Our target is a bacterial type I restriction modification DNA specificity domain-containing protein: MGQYKETESEFQGEGVAFEKGDILFGKLRPYLAKAWLADFSGEAIGDFFVMRPSVDIDGRFTVYQILNKGFISIVDGSTFGAKMPRVSWDFMANLCLPTPSIDDQTAIATFLDQKTAKIDELTQKIQSQIATLKEYRQALISNVVTGKVDVKEEQP

We start from this 65-residue minibinder: MPFDPDAALEKLTPENQALFVQFWYEEYAEMVALSDDGEVPLSDDVRAGLEEVKELARKYGIELR

The site is largely hydrophobic. At one end, target Phe71, Ile74, Phe91 and Leu95 meet the early part of the binder's second helix. That helix continues across target Cys96 and Pro98, and the binder loop after it lies against target Asp104, Ala107, Ile108 and Phe111. Nothing here is measured; every structure and outcome is predicted. Each variant is built on the best design so far, the incumbent, and compared with it.

Let's begin with Leu42→His + Val46→His. Judged against the starting design, this pair greatly diminishes predicted binding. Leu42, in the binder's loop, rests against target Asp104 and Ile108, while Val46 in the third helix only grazes target Pro100 and Asp104. With the histidines, the binder cannot be placed reliably. Polar rings may be poor substitutes for these aliphatic side chains, though we can't divide the blame.

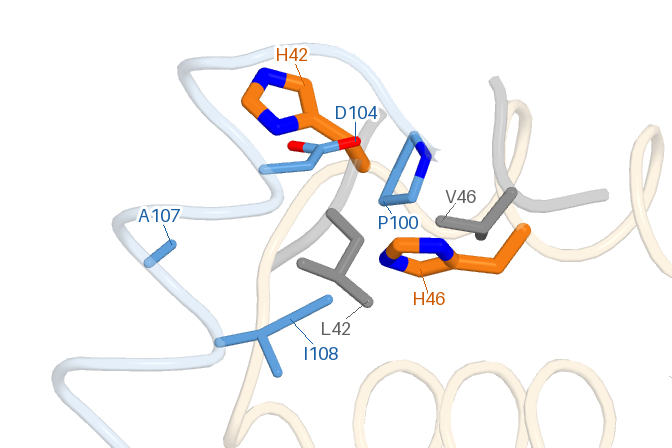
Leu42→His + Val46→His is shown with old side chains in gray, new ones in orange, and target Pro100, Asp104, Ala107 and Ile108 in blue. Each close-up shows one of several predicted models, with close polar atoms joined by dashes; a bond that most other predictions lack is treated as absent in the text.

Next is Glu10→Lys + Tyr28→Phe, which seems in the prediction to bind less strongly than the incumbent. Position 10, in the first helix, has no lasting contact with either charge. Position 28, in the second helix, lies against target Pro98 with either ring. The missing tyrosine hydroxyl could matter, but these contacts don't explain the loss.

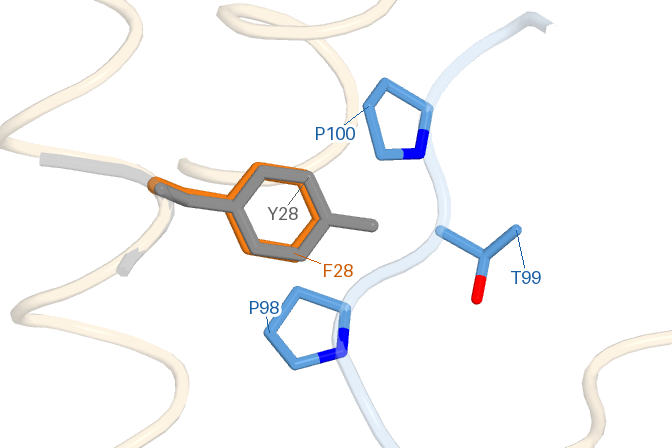
Tyr28→Phe is shown beside target Pro98, Thr99 and Pro100.

The Ala8→Thr + Glu27→Gln pair boosts predicted affinity. In the first helix, Ala8 only brushes target Asn94 and Cys96, whereas threonine brings a hydroxyl and hydrogen bonds to the Asn94 backbone. In the second helix, Gln27 stays against target Pro98 but gives up the glutamate's hydrogen bond to target Asn68. The gain could come from the new bond, from removing a charge beside a hydrophobic surface, or from both. We carry both changes forward.

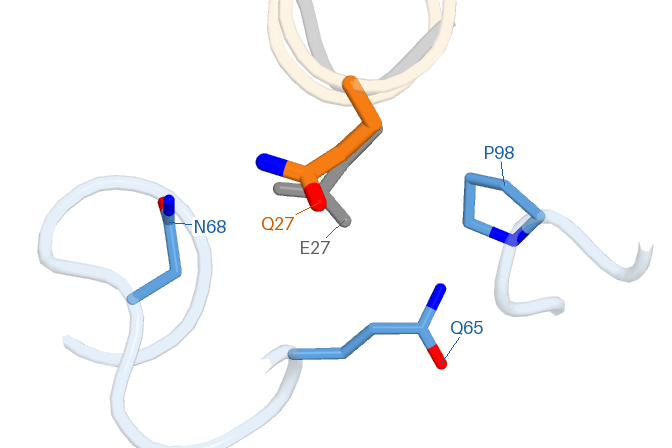
Glu27→Gln is shown with target Gln65, Asn68 and Pro98.

Glu39→Asp + Leu42→Ile is a predicted loss for binding. Both loop positions keep their target partners, Phe111 for residue 39 and Asp104 and Ile108 for residue 42. Binder Leu34 and Val40 even gain contact with Ile108, but binder Asp45 loses its hydrogen bond to the backbone of target Ser101. Perhaps a shorter acid and a differently branched side chain make the loop sit less comfortably.

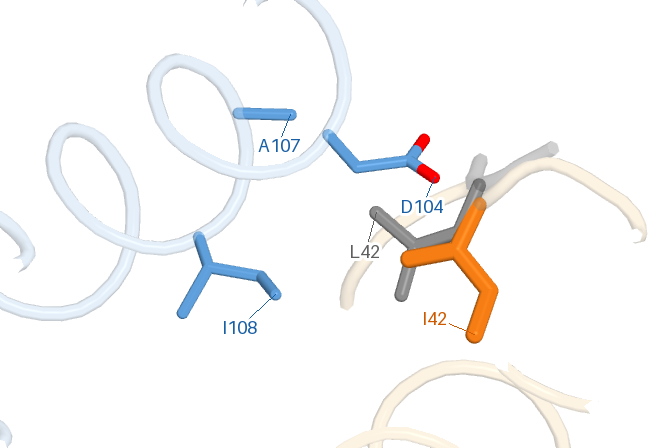
Leu42→Ile is shown against target Asp104, Ala107 and Ile108.

Judged against the incumbent, Asp4→Val + Leu42→Lys confers much weaker predicted binding. Asp4, near the binder's amino terminus, hardly reaches target Cys96, so suspicion falls on position 42, where a charged side chain replaces the leucine covering target Ile108. You might expect lysine to pair with target Asp104, but no dependable bound arrangement emerges.

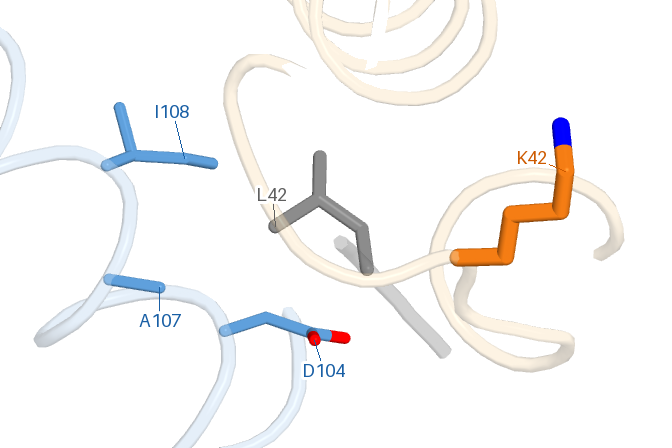
Leu42→Lys is shown near target Asp104, Ala107 and Ile108.

The Phe3→Met + Leu34→Ile variant appears, as modelled, to bind about as strongly as the incumbent, which stays. In the amino-terminal loop, Phe3 lies on target Cys96 and Leu97, and methionine keeps no regular contact there. In the second helix, isoleucine takes over the leucine's contact with target Phe111. Unless the effects cancel, the Phe3 contacts seem dispensable and position 34 accepts a similar aliphatic residue.

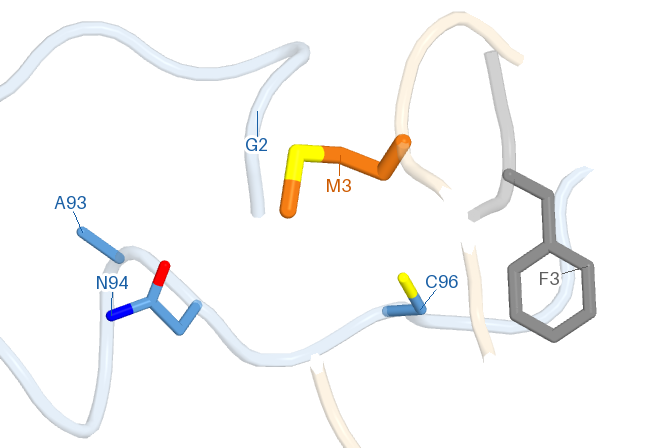
Phe3→Met is shown with target Gly2, Ala93, Asn94 and Cys96, the old binder laid onto the new pose.

Met31→Arg + Leu34→Met severely compromises predicted affinity. From the second helix, Met31 reaches among target Phe61, Pro100 and Ile108, with Leu34 a turn away on target Phe111. The variant has no trustworthy placement to inspect. Burying arginine's charge among those nonpolar groups is the likelier problem, although Met34 may contribute.

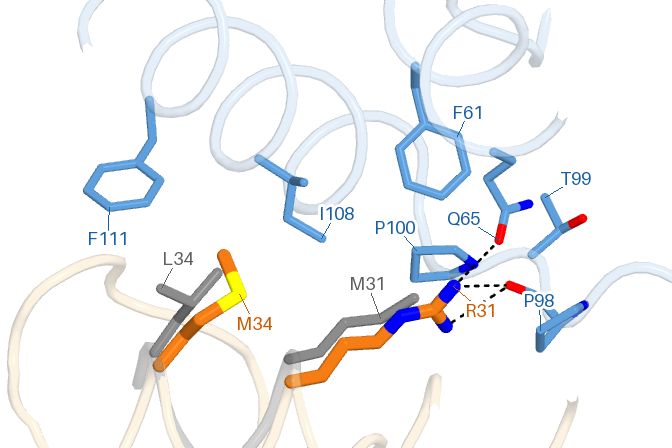
Met31→Arg + Leu34→Met is shown among target residues including Phe61, Pro100, Ile108 and Phe111.

Trp24→Tyr + Tyr28→Leu is a loss for computed binding. Both sit midway along the second helix. Trp24 covers target Cys96 and Pro98 and hydrogen bonds to the Cys96 backbone. Tyrosine keeps the packing and adds target Leu97, but lacks that bond. Leu28 still meets Pro98, while other contacts rearrange and binder Asp45 loses its bond to target Ser101. Packing alone may not replace a well-placed indole donor, though this is also another setback in which Tyr28 is removed.

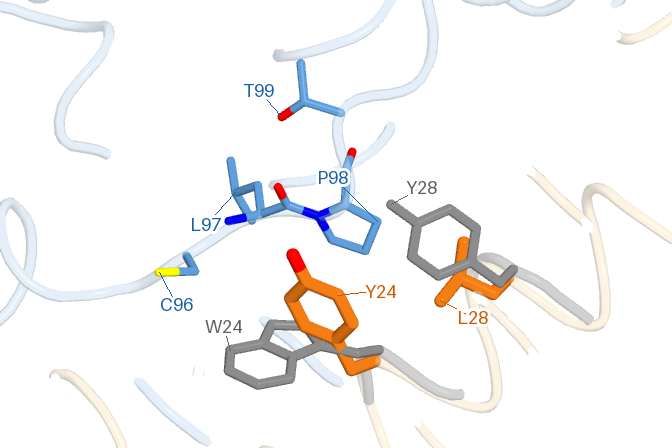
Trp24→Tyr + Tyr28→Leu is shown along target Cys96, Leu97, Pro98 and Thr99.

Set against the incumbent, Phe23→Tyr + Leu34→Phe confers sharply diminished predicted binding. Phe23, in the second helix, nestles among target Asn68, Gly70, Phe71, Ile74 and Leu97. Tyrosine retains all but Leu97, and Phe34 still meets target Phe111. So small a difference in contacts doesn't explain so large a drop. An awkwardly buried hydroxyl at 23 and excess bulk at 34 are both possibilities.

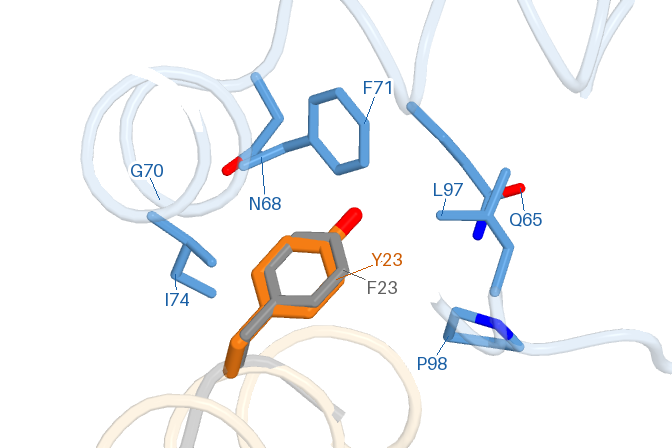
Phe23→Tyr is shown among target residues including Asn68, Gly70, Phe71, Ile74 and Leu97.

With Phe23→Ile + Asp45→Asn, predicted binding seems about as strong as the incumbent's. The smaller isoleucine holds only target Phe71 and Ile74. In the third helix, asparagine removes a negative charge near target Asp104, but gives up packing on target Pro100 and the bond to Ser101. The binder also shifts, gaining contacts with target Phe91 and Asn94 while losing its Thr8 hydrogen bond. Gains and losses may balance, and we keep the incumbent.

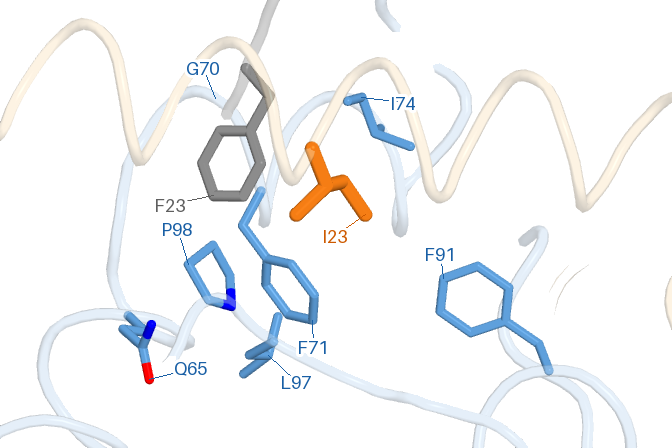
Phe23→Ile is shown with target residues including Phe71, Ile74, Phe91 and Leu97.

Leu34→Val + Leu42→Lys is expected to compromise affinity badly. The leucines cover target Phe111 and Ile108, respectively, and without them no convincing complex is found. Valine may be too short at 34, but Lys42 has now fared very poorly alongside different partner changes, which points toward the lysine.

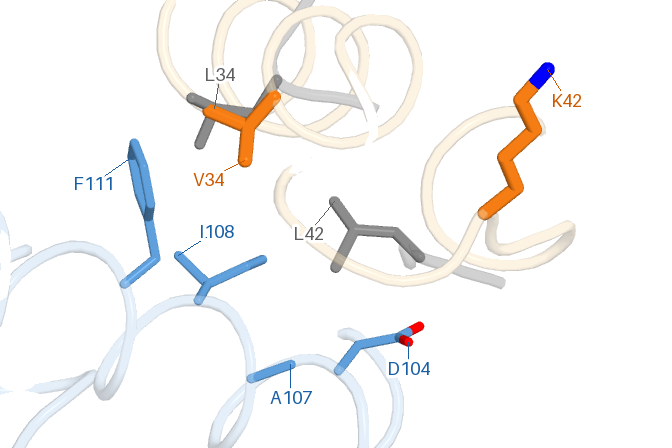
Leu34→Val + Leu42→Lys is shown facing target Asp104, Ala107, Ile108 and Phe111.

Met1→His + Ser43→Lys is a modelled loss for binding. The first residue goes from skimming target Gly2 and Gln3 to having no stable contact. In the loop, Ser43 hydrogen bonds to target Asp104 through both backbone and side chain. Lysine keeps the backbone bond and trades the other for a salt bridge to target Asp103. Meanwhile, binder Thr8 and Asp45 lose their hydrogen bonds, and Met31 leaves target Phe61. The salt bridge apparently doesn't repay those losses.

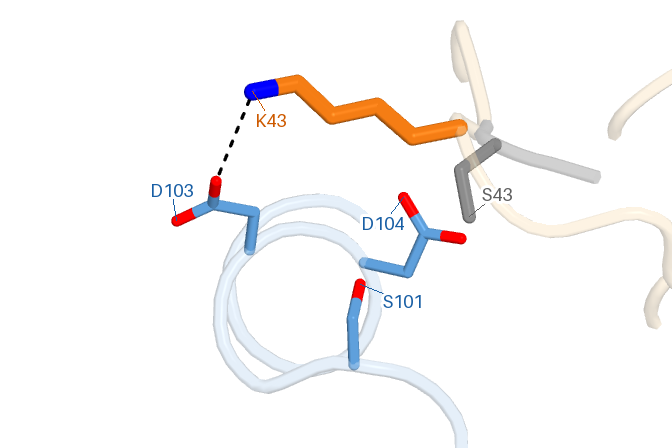
Ser43→Lys is shown beside target Ser101, Asp103 and Asp104.

Compared with the incumbent, Lys11→His + Leu42→Phe confers far poorer predicted binding. It replaces a first-helix lysine that hydrogen bonds to target Asn94, along with the leucine on target Asp104 and Ile108, and leaves the binder's position uncertain. Phenylalanine is hydrophobic, so size and shape may matter at 42 as well, though losing Lys11 could share the blame.

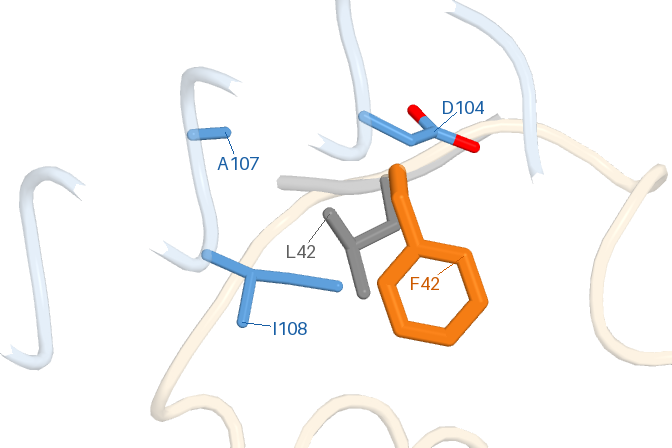
Leu42→Phe is shown against target Asp104, Ala107 and Ile108.

The Pro2→Asn + Phe20→Met variant seems, by prediction, to bind more strongly than the incumbent. Near the amino terminus, Asn2 lightly touches target Asn94 and Cys96, where proline had no consistent contact. In the second helix, Met20 keeps target Ile74 and Leu95 but lets go of Phe91, and binder Thr8 now reaches Leu95 too. A flexible side chain may let this end settle better, as might freeing the backbone from proline. Both changes join the incumbent.

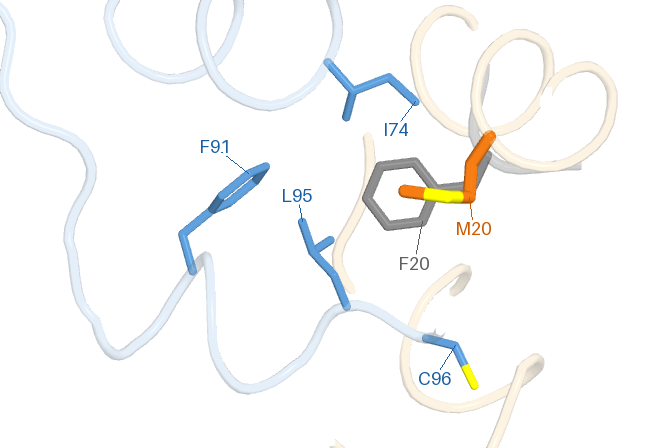
Phe20→Met is shown with target Ile74, Phe91, Leu95 and Cys96.

Asp4→Arg + Asn16→Glu boosts computed affinity. Loop residue 4 only grazes target Cys96, before and after. In the second helix, Asn16 has no persistent contact, while the longer glutamate lies against target Phe91, presumably through its methylene groups. Binder Met20, meanwhile, loses target Leu95. Covering Phe91 may help, as may the altered charges, but neither change is tested alone. We keep both.

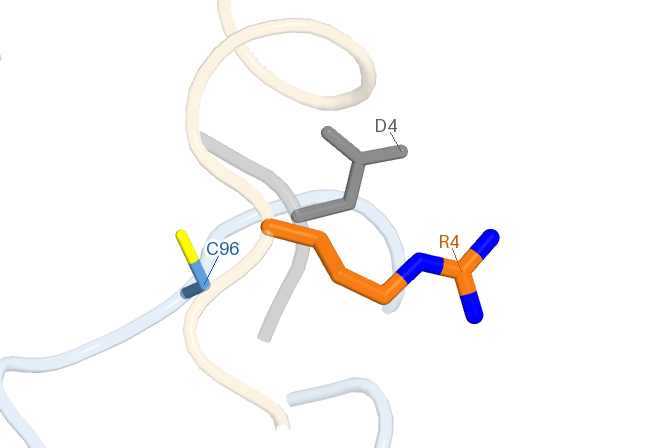
Asp4→Arg is shown near target Cys96.

Glu10→Lys + Leu19→Lys is predicted to be roughly binding-neutral, so the incumbent stands. Position 10 again has no settled partner. In the second helix, Lys19 rests on target Ile74 as leucine did, probably using its hydrocarbon stem while its charge stays in water. This also hints that Tyr28→Phe was the costly change in the earlier variant with Lys10.

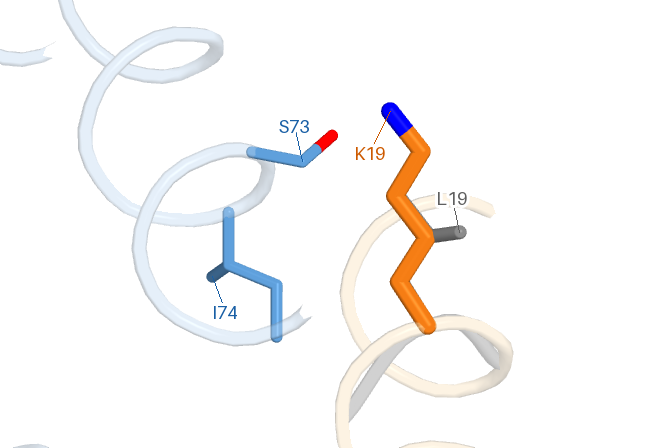
Leu19→Lys is shown beside target Ser73 and Ile74.

The best design therefore carries Pro2→Asn + Asp4→Arg + Ala8→Thr + Asn16→Glu + Phe20→Met + Glu27→Gln. It is predicted to bind far better than the start, and its interface is modelled with confidence.

Here is its sequence: MNFRPDATLEKLTPEEQALMVQFWYEQYAEMVALSDDGEVPLSDDVRAGLEEVKELARKYGIELR

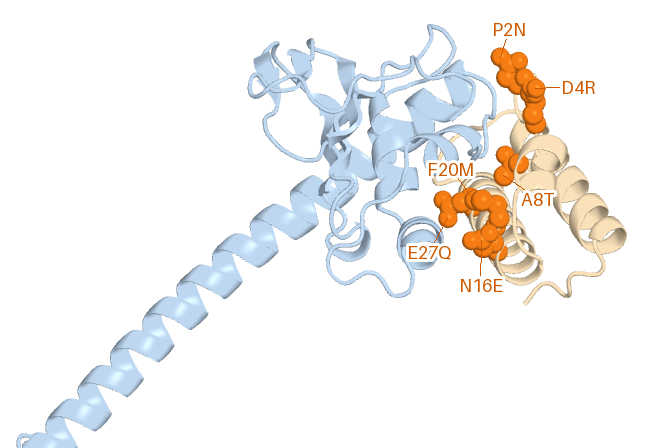
The whole final complex is shown with the target in pale blue, the binder in pale orange, and side chains that differ from the start as orange spheres.

So what does this target want? Because the changes come in pairs, lessons about single positions remain inferences. The predictions favor a largely hydrophobic second helix, with Trp24 bonding to the backbone of target Cys96, Tyr28 covering target Pro98 and, in the final design, bonding to the Thr99 backbone, and Met31 against target Phe61 and Ile108. In the following loop, they favor Leu42 on target Ile108 and the small, polar Ser43 bonding to target Asp104.

Toward the other end, they favor Thr8 bonding to the backbone of target Asn94, together with neutral Gln27; flexible Met20 on target Ile74, together with Asn2; and Glu16 on target Phe91, together with Arg4. There seems to be latitude at binder positions 3, 10 and 19, and isoleucine appears tolerable at 23 and 34.

The predictions argue against a charge at 31, against combining Tyr23 with Phe34, and against giving up the hydrogen-bonding side chains at 24, 28 and 43. Most consistently, they favor leaving Leu42 alone: variants with histidine, lysine or phenylalanine there fare far worse, and even the one with isoleucine loses ground.